# Mutating a minibinder against an Actinomycetes N-acetyltransferase

The target was an N-acetyltransferase from Actinomycetes.

Target sequence: MAVVDPPAVTLPTPCAPPAVPPSTRPSAVLPEARQVVLHVPEKRRYEVHVGGRRAGFTEYFESEGRRVFVHTEIGQAFSGRGLASAVVRHALEHTRTEGRRAAAICPFVSRWVAAHPEFDDVVVQRRP

Starting binder: DFFGEGIIVGFSKDEDGIYIIGVAFDDNVSKKEIRRALRKVLKKVKKHKDPSRVSIILYAKNEKQLRIFEKYAKKFRKLGAKVKIRSIQ

Here is the predicted structure of the unmutated complex.
Amino acid sequence: MAVVDPPAVTLPTPCAPPAVPPSTRPSAVLPEARQVVLHVPEKRRYEVHVGGRRAGFTEYFESEGRRVFVHTEIGQAFSGRGLASAVVRHALEHTRTEGRRAAAICPFVSRWVAAHPEFDDVVVQRRP
Amino acid sequence: DFFGEGIIVGFSKDEDGIYIIGVAFDDNVSKKEIRRALRKVLKKVKKHKDPSRVSIILYAKNEKQLRIFEKYAKKFRKLGAKVKIRSIQ
Repeated sequence: MAVVDPPAVTLPTPCAPPAVPPSTRPSAVLPEARQVVLHVPEKRRYEVHVGGRRAGFTEYFESEGRRVFVHTEIGQAFSGRGLASAVVRHALEHTRTEGRRAAAICPFVSRWVAAHPEFDDVVVQRRP
Repeated sequence: DFFGEGIIVGFSKDEDGIYIIGVAFDDNVSKKEIRRALRKVLKKVKKHKDPSRVSIILYAKNEKQLRIFEKYAKKFRKLGAKVKIRSIQ
């Protein structure tokens, strides 16, 4: 059995660390940036948008009716704002409302779920 | 899961009818089991009527998985499938 040599593989895209919420103040010149999480099923991910820009996402694939979360990414310009937690929370809440189960392969999502047992009804067994 | 413990393979289609295969393994799955699962996926792609309409995403959690995935990506591409390897340390 042949062992595969690596093709042109770019640097790993790490799962986003937990973000520290920034200090927020209103700007008299600019409107407050709006934060919204959107489900984008054609790309198999949930995206968090800030001020109309995509700040990050959590990506999944479907397996036997479950959403398997494999990768979470927050743009560097948006780090430190709790956005990774926000997109993951929304994704799991939305998955629950659809009556689906989830699995956490992404290291960020796995750690996040371990700290949020209120989602144990949604997330199937953890890695041994 | 018919692929084995700690192994997840998912099948779906996008809105253009492209057959999407996602593959992920826990950290501790042996090289033998990884290869076995990937051979099963290879068989499924070979049976597809048009492999050029198959897109495979291999999610590598560590270097062991990445090296094996790179070898199997060549095999999938020879069949005409599109393959992406994502490292998700």

All structures and outcomes described here were computed, and none was measured.

## The second helix and the sheet

In trial 1, the binder mutation Glu70→Lys left predicted affinity essentially unchanged against the baseline, the best design so far and at this point the starting one. The pose shifted, but neither side chain at this second-helix position made a lasting contact with the target.

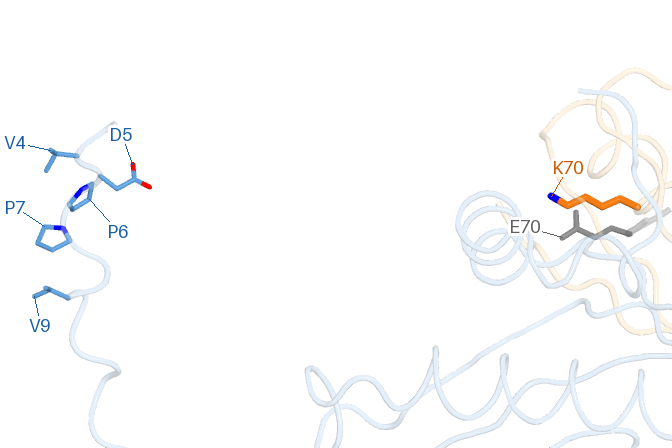
Glu70→Lys near target Val4, Asp5, Pro6, Pro7 and Val9, with the old side chain gray, the new one orange and target residues blue. These views use one predicted model apiece and draw its polar contacts as dashes; the discussion ignores those that don't recur across predictions.

Trial 2, Ala24→Glu in the binder's second strand, was predicted to weaken binding severely. The alanine had rested against target Phe61 and Ile105, whereas the mutant had no reliable placement. Burying a carboxylate among those hydrophobic side chains would probably cost water contacts that they could not replace.

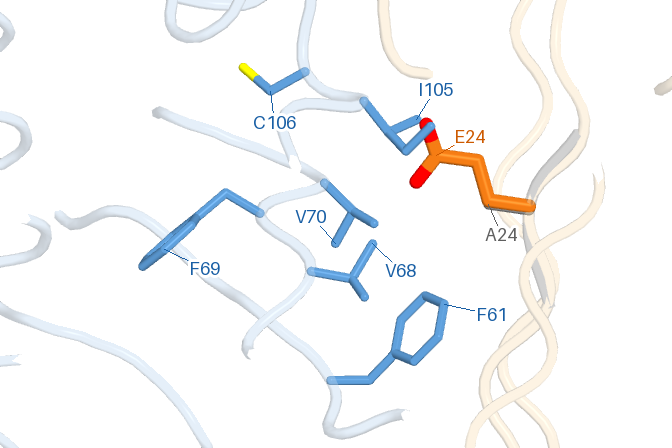
Ala24→Glu laid onto the earlier pose, with target Phe61, Val68, Val70 and Ile105.

With Tyr59→Gln in trial 3, predicted affinity fell steeply. From the third strand, the tyrosine had hydrogen-bonded to target Glu59 and lain against target Phe61 and Val70; the mutant could not be docked convincingly. Glutamine can also form hydrogen bonds, so the missing aromatic ring was the likelier problem.

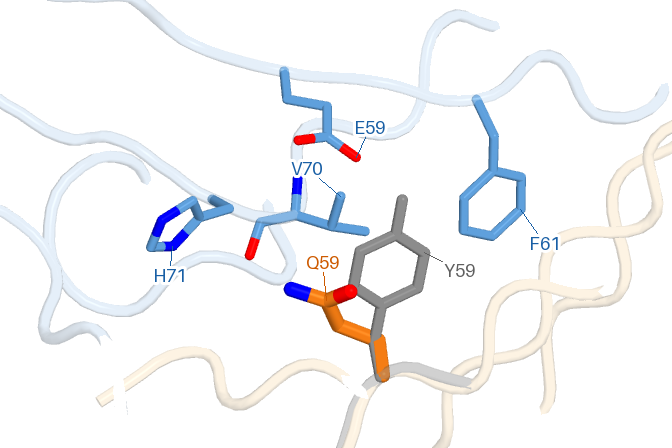
Tyr59→Gln laid onto the earlier pose, with target Glu59, Phe61, Val70 and His71.

Trial 4, Gly22→Val, scored far below the baseline. This second-strand glycine had only grazed target Phe61, and with valine the complex no longer settled into a credible arrangement. Valine branches right beside the backbone, which may have crowded the interface.

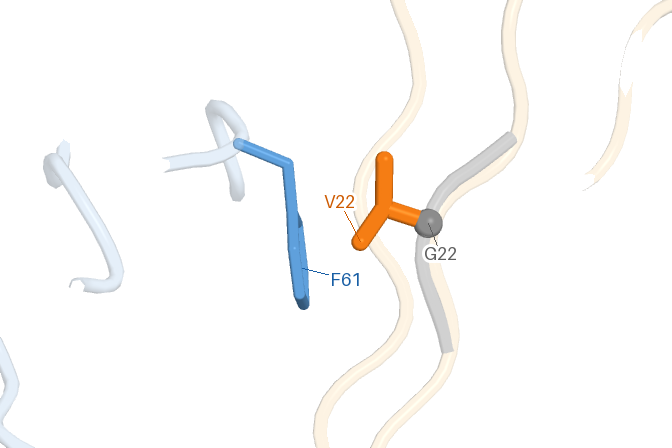
Gly22→Val laid onto the earlier pose, beside target Phe61.

Ala24→Leu, in trial 5, was expected neither to help nor to hurt. In a shifted pose, leucine kept the contacts with target Phe61 and Ile105 and also reached Val70. Since a larger side chain fitted, glutamate's trouble here had probably been its charge.

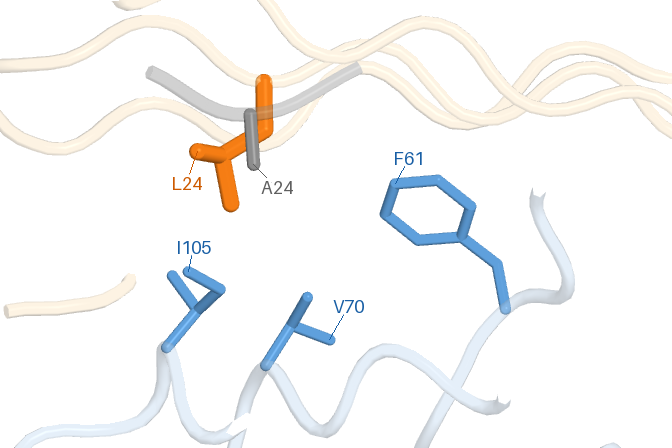
Ala24→Leu with target Phe61, Val70 and Ile105.

## Along the second helix

Trial 6 made the binder mutation Lys74→Glu and scored level with the baseline. The pose moved, but neither residue engaged the target consistently, so the reversed charge apparently had little to act on.

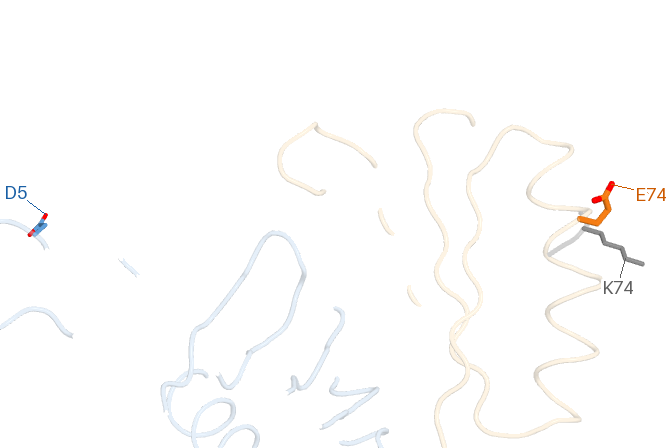
Lys74→Glu near target Asp5.

Predicted affinity also held steady in trial 7, with Phe69→Val. Both the ring and its smaller replacement stayed clear of the target, although the pose again changed.

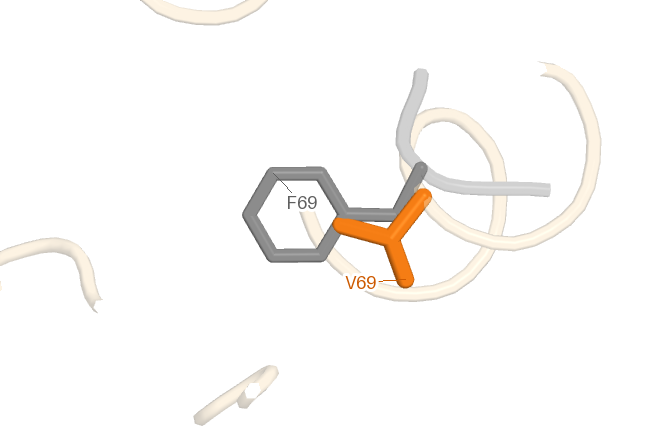
Phe69→Val, with no target residue near enough to be drawn.

Trial 8, Glu70→Arg, made no appreciable difference to predicted binding. As with lysine, the binder repositioned without this residue finding a stable partner. The starting design remained the baseline.

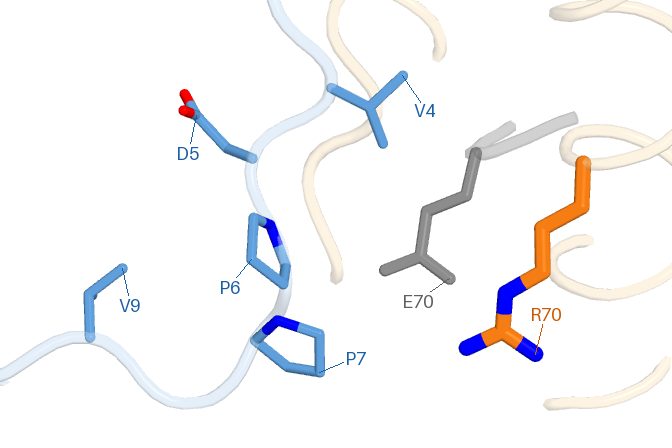
Glu70→Arg near target Val4, Asp5, Pro6, Pro7 and Val9.

## The first and second strands

In trial 9, the binder mutation Val9→Arg was expected to hurt binding. This first-strand valine had made a backbone hydrogen bond to target Ser63, and the mutant's placement was uncertain. Arginine has the same backbone groups, so that contact alone did not explain the loss. Valine's preference for strands may have helped hold the backbone in position.

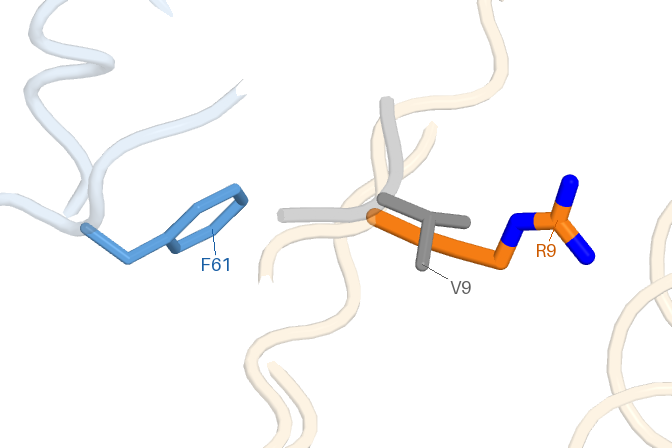
Val9→Arg with target Phe61.

Trial 10, Gly22→Glu, scored far above the baseline and replaced it. Where glycine had hardly reached target Phe61, glutamate packed against the ring and formed a salt bridge with target Arg44. Unlike valine, it is unbranched near the backbone, which plausibly let its methylenes cover the ring while its charge extended beyond. The pose shifted and binder Tyr59 lost its hydrogen bond to target Glu59, suggesting that this bond was dispensable.

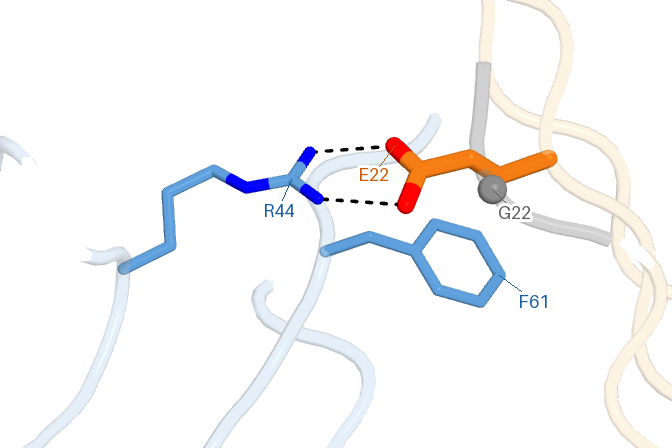
Gly22→Glu with target Arg44 and Phe61.

Reversing that charge with Glu22→Arg, in trial 11, left predicted affinity about where it was. Arginine still lay against target Phe61, but put a positive charge near target Arg44 in place of the salt bridge. The gain over glycine therefore probably owed more to a long, flexible side chain covering the ring than to charge pairing. Glu22 stayed in the baseline.

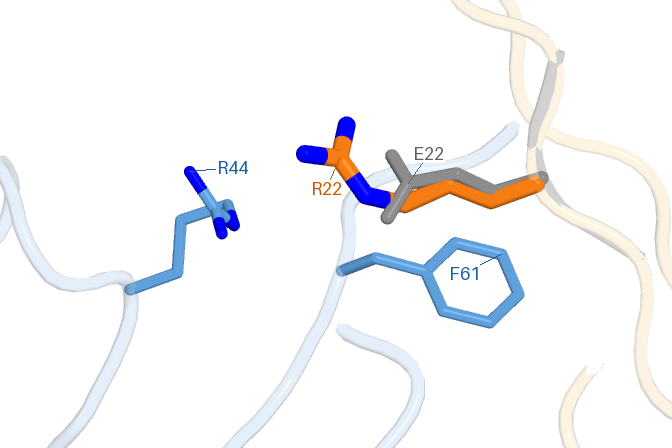
Glu22→Arg with target Arg44 and Phe61, the old binder laid onto the new pose.

## The first loop and the outer strands

Trial 12, Glu5→Tyr in the binder's first loop, scored on a par with the baseline and was not kept. Glutamate had brushed target Pro128; tyrosine packed against both Arg127 and Pro128, and binder Asp26 gained a salt bridge to target Arg126. These contacts involved the very end of the target chain, whose likely mobility may have limited their value.

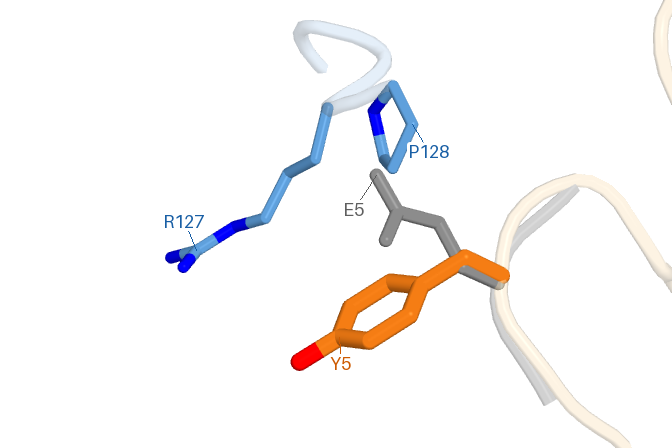
Glu5→Tyr with target Arg127 and Pro128.

Predicted affinity dropped sharply with Arg86→Ile in trial 13. The arginine, on the binder's fourth strand, had formed a salt bridge with target Glu59. Isoleucine, shorter and uncharged, found no steady partner, and the pose shifted. This charge pair seemed to matter much more than the one at binder position 22.

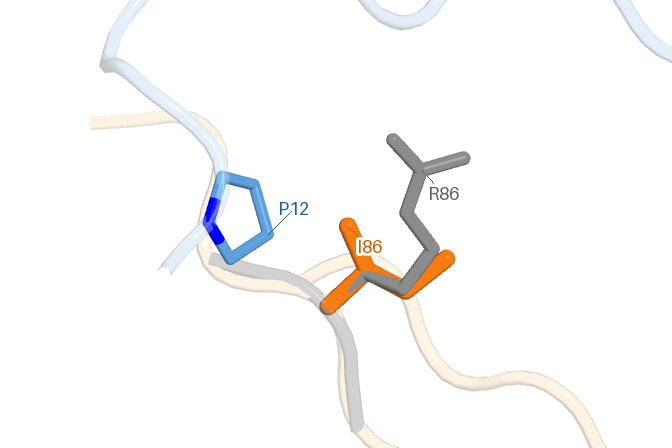
Arg86→Ile with target Pro12, the old binder laid onto the new pose.

Trial 14, Ile8→Phe in the first strand, was predicted to strengthen binding and became the new baseline. Phenylalanine retained isoleucine's contacts with target Phe61, Val68 and Ile105 and extended to Arg66 and Ala103. The broader ring probably filled this largely hydrophobic patch more completely. Binder Asn28 and Val29 also came to rest against target Arg126.

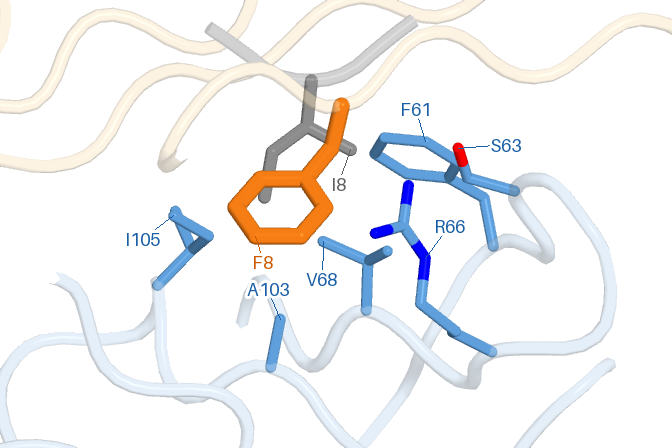
Ile8→Phe among target Phe61, Ser63, Arg66, Val68, Ala103 and Ile105.

## The first helix and the N-terminus

The binder mutation Lys44→Arg, in trial 15, had no clear effect on predicted affinity. It preserved the charge at a first-helix position where neither side chain held on to the target.

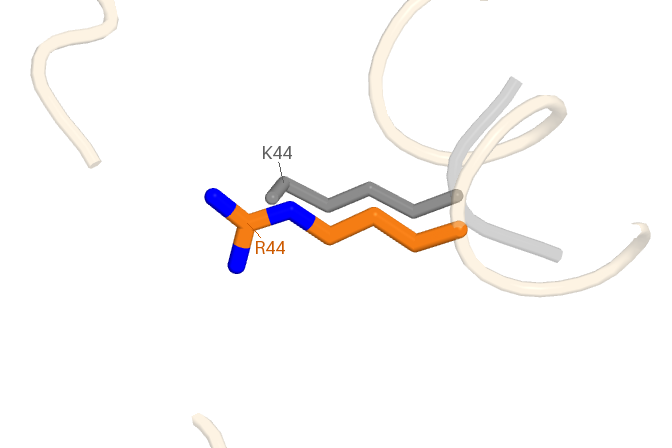
Lys44→Arg, with no target residue within drawing range.

Trial 16, Asp1→Pro, scored much like the baseline, which stayed in place. Aspartate had skimmed target Glu64, and proline made only glancing contact with Glu64 and Arg66. Binder Asn28 and Val29 lost their packing on target Arg126 at no evident cost, suggesting that the gain in trial 14 had come mainly from the ring itself.

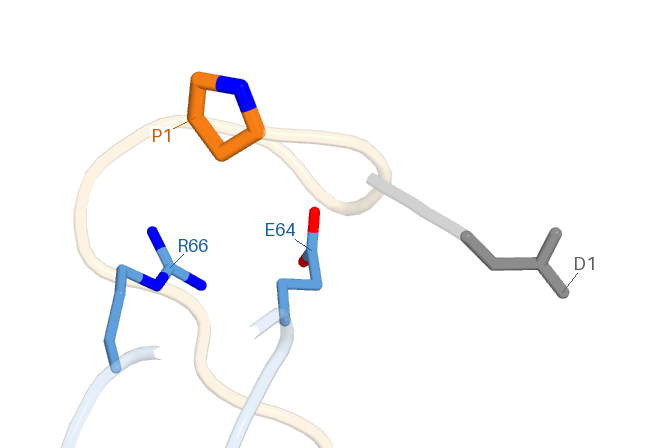
Asp1→Pro with target Glu64 and Arg66, the old binder laid onto the new pose.

## The complete interface

The best design overall came from trial 14 and carried Gly22→Glu and Ile8→Phe. It scored far above the starting binder, with a confidently modelled interface.

Final binder: DFFGEGIFVGFSKDEDGIYIIEVAFDDNVSKKEIRRALRKVLKKVKKHKDPSRVSIILYAKNEKQLRIFEKYAKKFRKLGAKVKIRSIQ

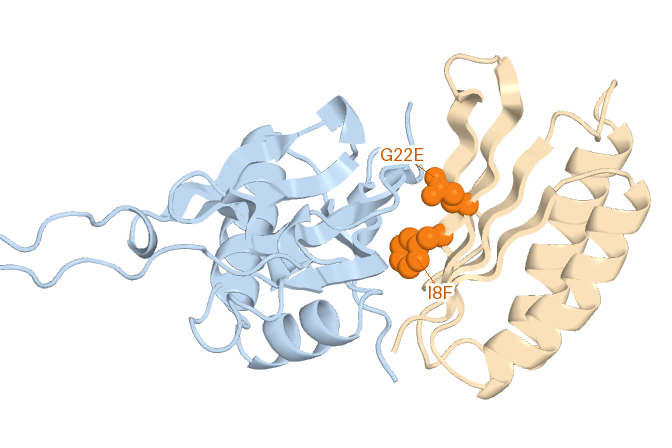
The final complex, with the target pale blue, the binder pale orange and the side chains that differ from the start as orange spheres.

The predictions favored a binder whose sheet covered target Phe61 and its hydrophobic neighbors Val68, Val70 and Ile105. On the binder, that meant an aromatic ring at position 8, tyrosine at 59, and a nonpolar residue at 24, where alanine and leucine served equally. Position 22 suited a long, flexible side chain of either charge. Around this core, the predictions favored binder Arg86 paired with target Glu59, and binder Val9 with its backbone bonded to target Ser63.

In the final model, binder Lys61 also packed against target Ile105 and hydrogen-bonded to its backbone, binder Phe2 made a backbone hydrogen bond to target Glu64, and binder Glu33 paired with target Arg126. None of those binder residues was mutated, so their importance remained untested.

Mutations in the binder's helices and first loop brought no predicted gain. The ones to avoid, by these predictions, were a buried carboxylate at 24, a β-branched valine at 22, arginine at 9, and the loss of either the ring at 59 or the salt bridge at 86.